# Side-chain substitutions in a minibinder against antitoxin VapB

The target is the antitoxin VapB from Marinobacterium.

Target sequence: MNRIQTLPRTTAAIRYRQREQLTGGVVVLNKGIPTTWLPSMPPAKDWQEGIEAVDADGNEWSAQGGNEDGAEFWRQLNG

Starting minibinder: MSAFARAINAFLLIFNHMAEMGKSQEELEKITDKFQRKLKKTPPKDHARLARKLKNVATKMKKSGADGQAAFEEVMAA

A model of the two together, with the target as the first chain:
């Protein structure tokens, strides 16, 4: 139940990609709202902890293990 | 950390503060769209300046507890 309702990140990323006509790479989101797109998964240390990413296969990731000045790793959320 | 990433992280501080103040998802989407357009228009050589301006707004919002909407809009309009 909750996972169906909490896949709005993937849906938002798909809509963002369609609007911007982007393929591949990753959509970066904060609290489910797309912020930017990148051609590949960036190093986690470049982003604050808690930022999210959805890759082209629909895998959801969260930057974890650090703080607002930089995370330590990407953790997959939907596996 | 690149200047591009710093600009986004600074924006996210503003975003998170506005969310804590009760801004709706629609309002948060609007400010995110404005940031995205500003970032697209900003040459990479100016990303560090954009990040610094946004960080200053975020810091002021956290210190005062004020709604930083006007200050954010000013940075976006510049």
């Amino acid at each position: 139940m909750n996972r169906i309702q909490t896949l709005p990140r993937t849906t938002a990323a798909i809509r963002y990609r369609q609007r911007e006509q982007l393929t591949g790479g990753v959509v970066v989101l904060n609290k489910g709202i797309p912020t930017t797109w990148l051609p590949s998964m960036p190093p986690a240390k470049d982003w604050q902890e808690g930022i999210e990413a959805v890759d082209a296969d629909g895998n959801e990731w969260s930057a974890q293990g650090g703080n607002e000045d930089g995370a330590e790793f990407w953790r997959q959320l939907n596996g | 950390m690149s200047a591009f990433a710093r600009a986004i992280n600074a924006f996210l501080l503003i975003f998170n503060h506005m969310a804590e103040m009760g801004k709706s998802q629609e309002e948060l989407e609007k400010i995110t769209d404005k940031f995205q357009r500003k970032l697209k228009k900003t040459p990479p050589k100016d990303h560090a300046r954009l990040a610094r301006k946004l960080k200053n707004v975020a810091t002021k919002m956290k210190k005062s507890g004020a709604d930083g909407q006007a200050a954010f809009e000013e940075v976006m309009a510049a």

The structures and binding effects described here are plausible, but all were computed and none was measured.

1. Combining N9Q and Q36L in the starting binder made predicted affinity fall sharply, and the complex could no longer be modelled reliably. N9, in helix 1, had hydrogen-bonded to the target backbone at D46 and Q48 and rested against target W47. Q36, in helix 2, had touched target Y16 and T35 while hydrogen-bonding to R19 and the backbone of P34 and T35. Glutamine preserves the amide at position 9, whereas a leucine side chain at 36 cannot hydrogen-bond. That made Q36L the likelier cause, though the pair was not separated here.

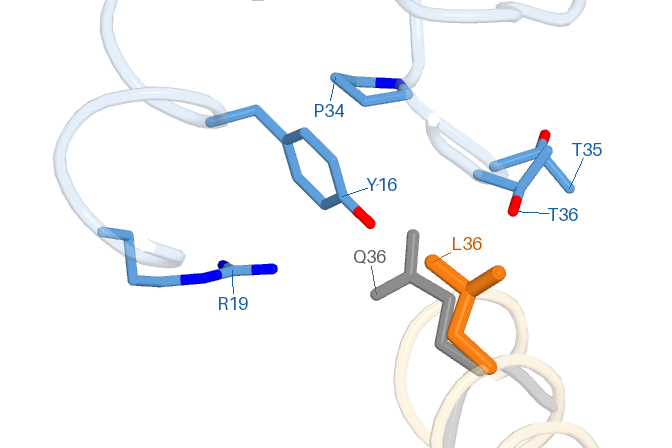
Q36L, laid onto the earlier pose beside target Y16, R19, P34, T35 and T36, with the old side chain gray, the new one orange and target residues blue. Throughout, dashed lines are the polar contacts of just the one model drawn; a bond that most other predictions lack is treated as absent in the text.

2. The design carrying A5E and F15Y, both in helix 1, underperformed badly in silico and had no dependable binding mode. A5 had only grazed target D46 and W47, while F15 had lain against target N30, K31 and I33. A glutamate near D46 could be repelled, and tyrosine adds a hydroxyl that needs both room and a partner. Either might have been responsible.

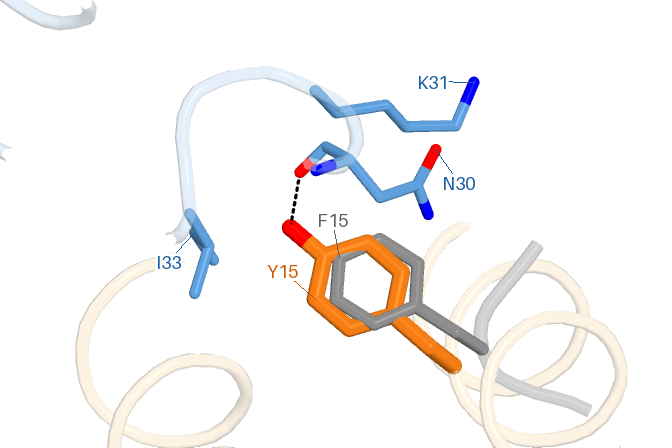
F15Y, shown with target N30, K31 and I33.

3. F15Y on its own was also predicted to bind far worse than the starting design. A single added hydroxyl was thus enough to unsettle the modelled complex. Presumably the ring's position against target N30, K31 and I33 left no space at its tip, or no hydrogen-bond partner there. It also meant that the previous result said little about A5E.

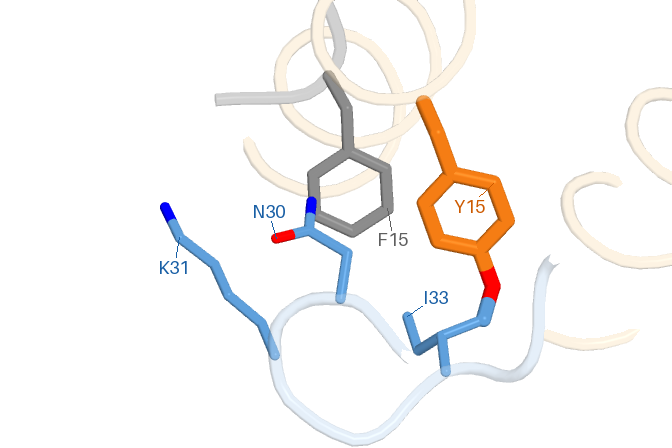
F15Y as a lone substitution, next to target N30, K31 and I33.

4. With A5M, the modelled interaction got much stronger, and this became the working design. Where alanine had hardly reached the target, methionine lay against W47. Further along helix 1, binder L12 traded its contact with target Q48 for one with W47, and binder N16 gained a hydrogen bond to Q48. In helix 2, binder F35 lost touch with target T35. The likely explanation is that a larger nonpolar side chain covered hydrophobic surface that alanine had left open, and the helix settled a little differently.

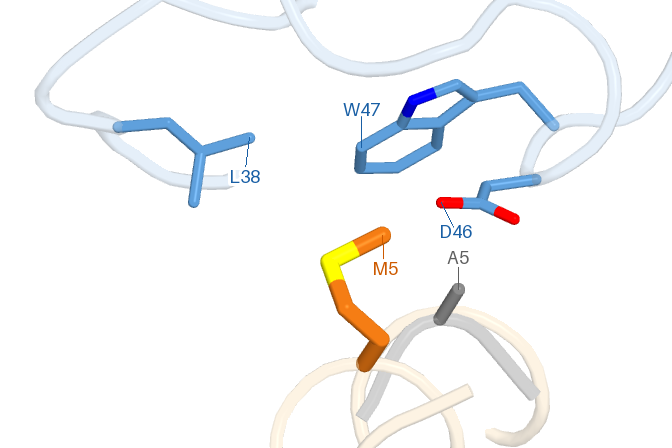
A5M, with target L38, D46 and W47.

5. Adding N9Q and Q69V raised predicted affinity, and both were carried forward. In the working design, N9 had hydrogen-bonded to the backbone of target D46. Glutamine, longer by a methylene, kept that bond and also leaned on W47. Binder position 69, in helix 4, had no lasting contact with the target as either residue. The contacts point toward Q9, but an indirect effect of valine on the binder's fold cannot be excluded.

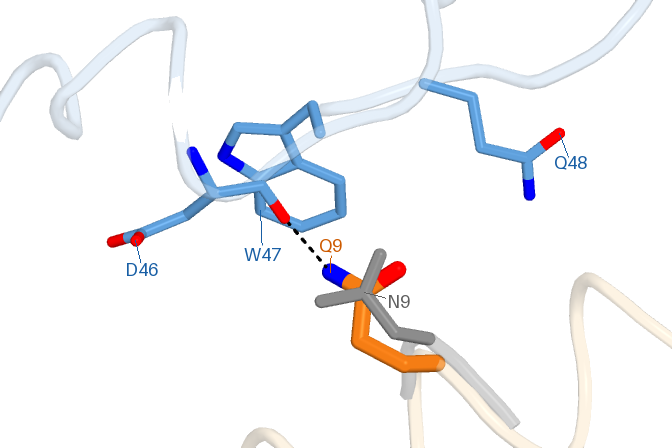
N9Q, beside target D46, W47 and Q48.

6. I8P together with Q9R was predicted to bind far worse than the working design, with no convincing placement on the target. Binder I8 had nestled against target T35, T36 and W47, next to Q9 and its hydrogen bond to the D46 backbone. Proline lacks the backbone NH that a helix needs, so it may have distorted helix 1 as well as removing hydrophobic contact. Arginine may also have been too long for the site, but its effect was not isolated.

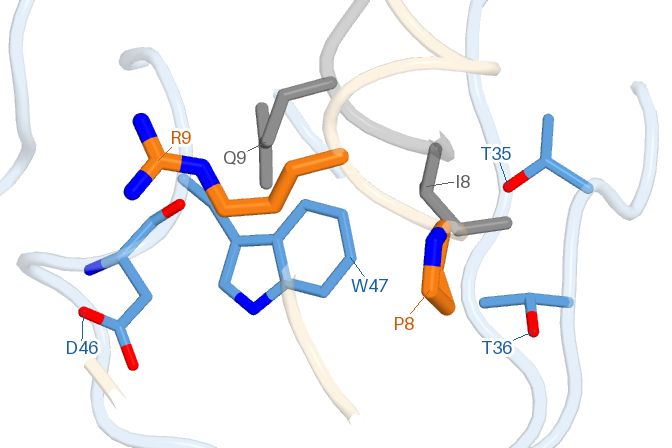
I8P and Q9R, with target T35, T36, D46 and W47.

7. A71L left predicted affinity essentially unchanged and was not kept. Neither alanine nor leucine at this helix 4 position engaged the target consistently. Binder M5 picked up a contact with target L38 in this model, without any evident benefit.

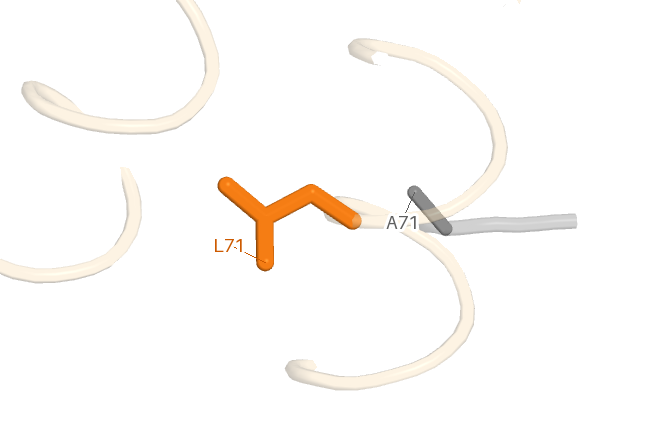
A71L, with no target residue near enough to be drawn.

8. The M21R design performed on a par with the working design in silico, so methionine stayed. Although position 21 belongs to helix 1, neither side chain made a steady contact with the target, and the new positive charge apparently had nothing to pair with there.

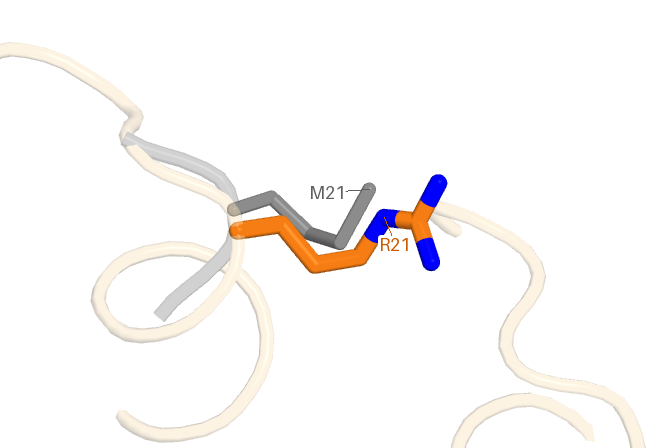
M21R, too far from the target for any of its residues to appear.

9. When L12R and E29D were introduced, the modelled interaction got much weaker and the binder's position became uncertain. Binder L12 had sat among target N30, W47 and I51, a largely nonpolar setting in which burying an arginine would probably be costly. Binder E29, in helix 2, had touched target I33, and aspartate is shorter. L12R is the more drastic chemical change, although the pairing leaves the blame unassigned.

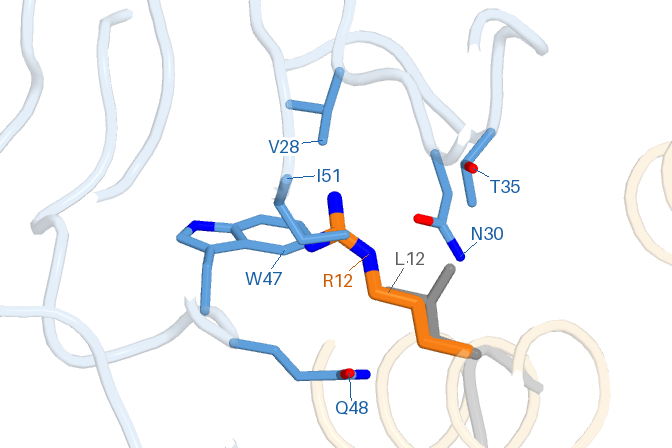
L12R, laid onto the earlier pose among target V28, N30, T35, W47, Q48 and I51.

10. The pairing of M1S and F15H outperformed the working design in silico and replaced it. Histidine kept phenylalanine's contacts with target N30 and K31, gave up I33 and added a hydrogen bond to N30. At the binder's N-terminus, serine lost methionine's contact with target D46. Elsewhere, binder M5 reached target L38, and the salt bridge between binder D33 and target R19 disappeared. Histidine is smaller than tyrosine and carries its polar atoms within the ring, which may explain why it could fit and bond to N30. Its contribution was not separated from that of M1S.

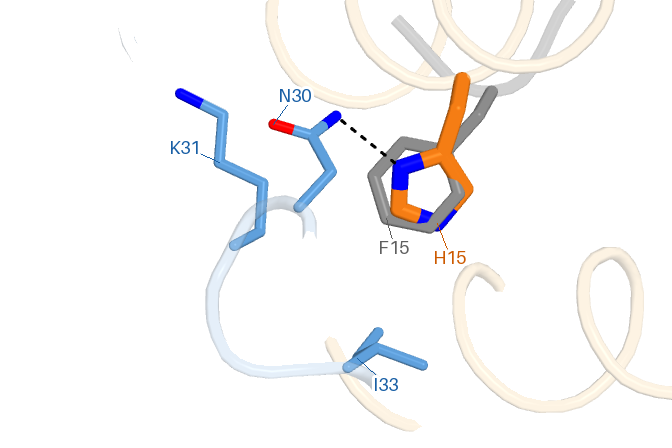
F15H, against target N30, K31 and I33.

11. M21R combined with K34E made no appreciable difference to predicted binding, and neither was retained. Binder positions 21, in helix 1, and 34, in helix 2, lacked persistent target contacts before and after. Even a charge reversal seemed to matter little at a position that did not engage the target.

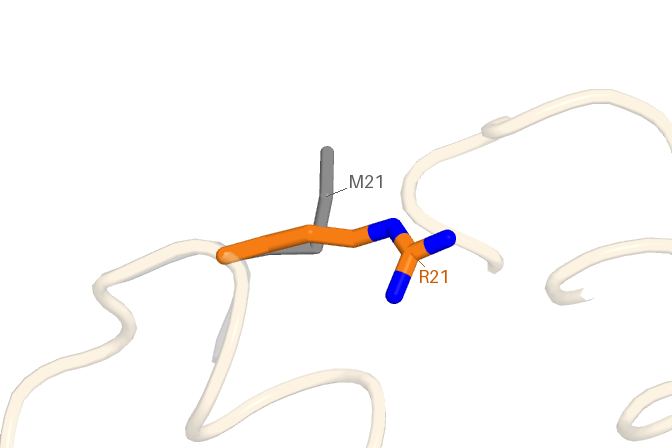
M21R, again with no target residue in drawing range.

12. The helix 2 substitutions E29Q and Q36V sent predicted affinity steeply down, leaving no trustworthy model of the complex. E29Q preserves the length of the side chain that had touched target I33. Valine at 36, by contrast, is short, favors helices less, and cannot replace glutamine's hydrogen bonds to target R19 and the backbone of P34 and T35. Losing those bonds is the more plausible cause.

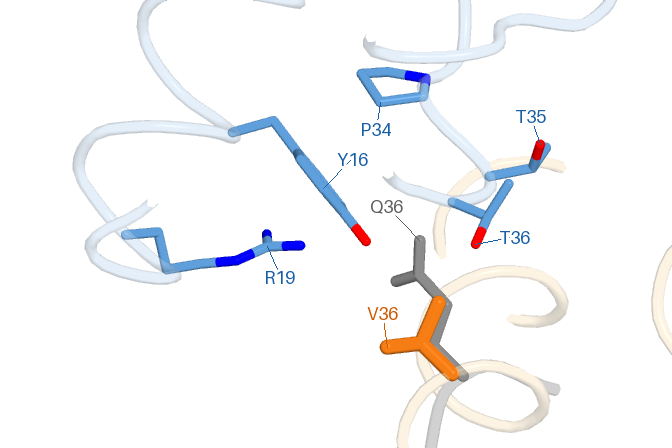
Q36V, with target Y16, R19, P34, T35 and T36.

13. A design with Q9T and Q36L underperformed by a wide margin in silico and found no well-defined pose. Threonine was probably too short to reproduce Q9's contacts with target W47 and the D46 backbone, and leucine again removed the amide facing target R19, P34 and T35. Every design that replaced binder Q36 had fared very poorly, which suggests that the amide mattered, although each also carried a second substitution.

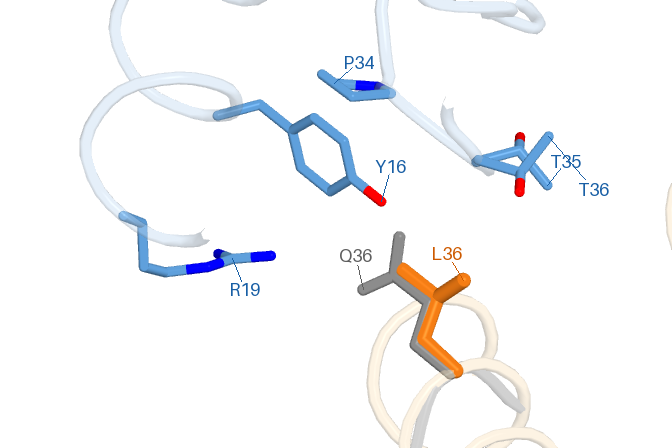
Q36L, laid onto the earlier pose near target Y16, R19, P34, T35 and T36.

14. H15E plus T32L greatly weakened the modelled interaction, and no reliable arrangement of the two chains emerged. Glutamate removed the ring that had lain against target N30 and K31 and hydrogen-bonded to N30. Any attraction to K31 evidently did not rescue the design. Binder T32, in helix 2, had touched target I33, and the bulkier leucine may have crowded that strand. The two effects could not be told apart.

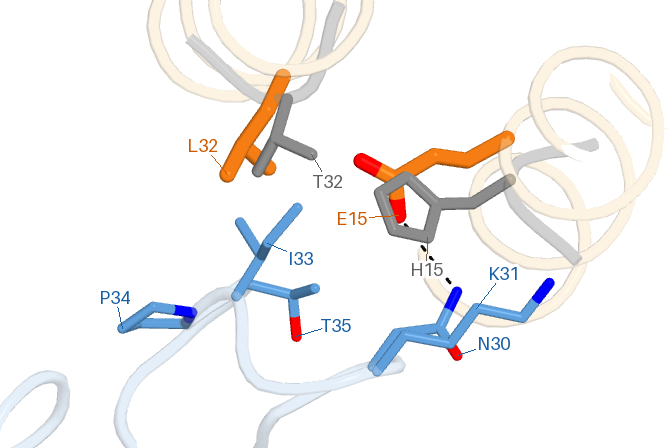
H15E and T32L, with target N30, K31, I33, P34 and T35.

15. With A19K and E29R, the binder was predicted to bind far worse and adopted a different pose. Binder A19, in helix 1, had been tucked against target K31, and E29 against I33. In the new arrangement, K19 only brushed target N30, while R29 formed a salt bridge with target D69. Extra bulk and positive charge near K31 may have displaced the binder, and the new ion pair did not make up for the change.

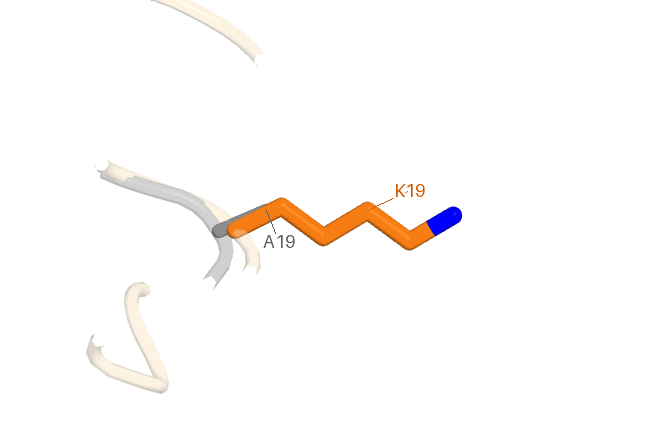
A19K, with the old binder laid onto the new pose and no target residue close enough to show.

16. M5I and E29N together held predicted affinity roughly level, and the working design was left as it was. Isoleucine kept methionine's contact with target L38 but no longer reached D46 or W47, while asparagine still touched target I33. This suggests that position 5 needed nonpolar bulk more than methionine specifically, and that the negative charge at 29 was dispensable.

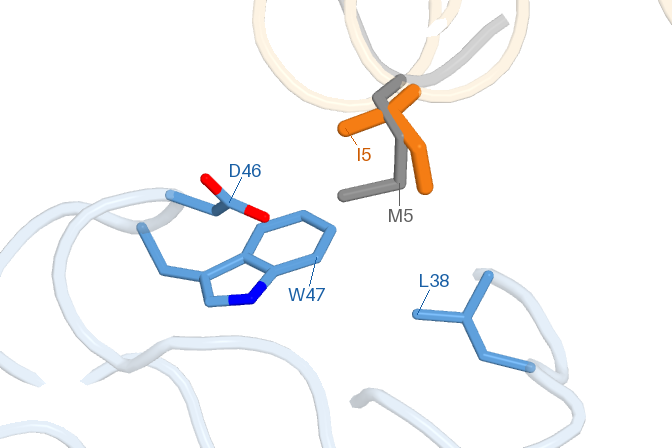
M5I, beside target L38, D46 and W47.

The best design overall was design 10, which carried M1S, A5M, N9Q, F15H and Q69V. It was predicted to bind far better than the starting binder, with a confidently modelled interface.

Final sequence: SSAFMRAIQAFLLIHNHMAEMGKSQEELEKITDKFQRKLKKTPPKDHARLARKLKNVATKMKKSGADGVAAFEEVMAA

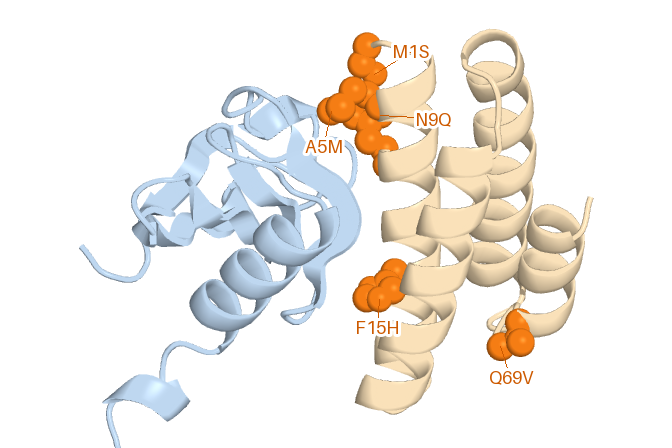
The whole final complex, with the target pale blue, the binder pale orange and the side chains that differ from the start as orange spheres.

Against this target, the predictions favored a helix 1 that covers the surface around target W47, L38 and I51 with nonpolar side chains. That meant methionine or perhaps isoleucine at binder position 5, supported by I8 and L12. A5M was the only gain traced to a single substitution. Beside this patch, they favored an amide at position 9 to bond with the target D46 backbone, with glutamine in the best design. Near target N30 and K31, they favored a compact ring at 15, histidine in the best design, accompanied by N16 bonding to N30 and a small residue at 19.

On helix 2, the predictions favored keeping Q36 for its hydrogen bonds to target R19 and the P34 and T35 backbone. Binder positions 29 and 32 lay against target I33, and binder K40, never varied, paired with target E20. Substitutions at binder positions 21, 34 and 71 offered nothing. The clearest thing to avoid was tyrosine at 15. On the weaker evidence of paired substitutions, the predictions also disfavored nonpolar residues at 36, proline at 8, and new charges at 12, 15 or 19.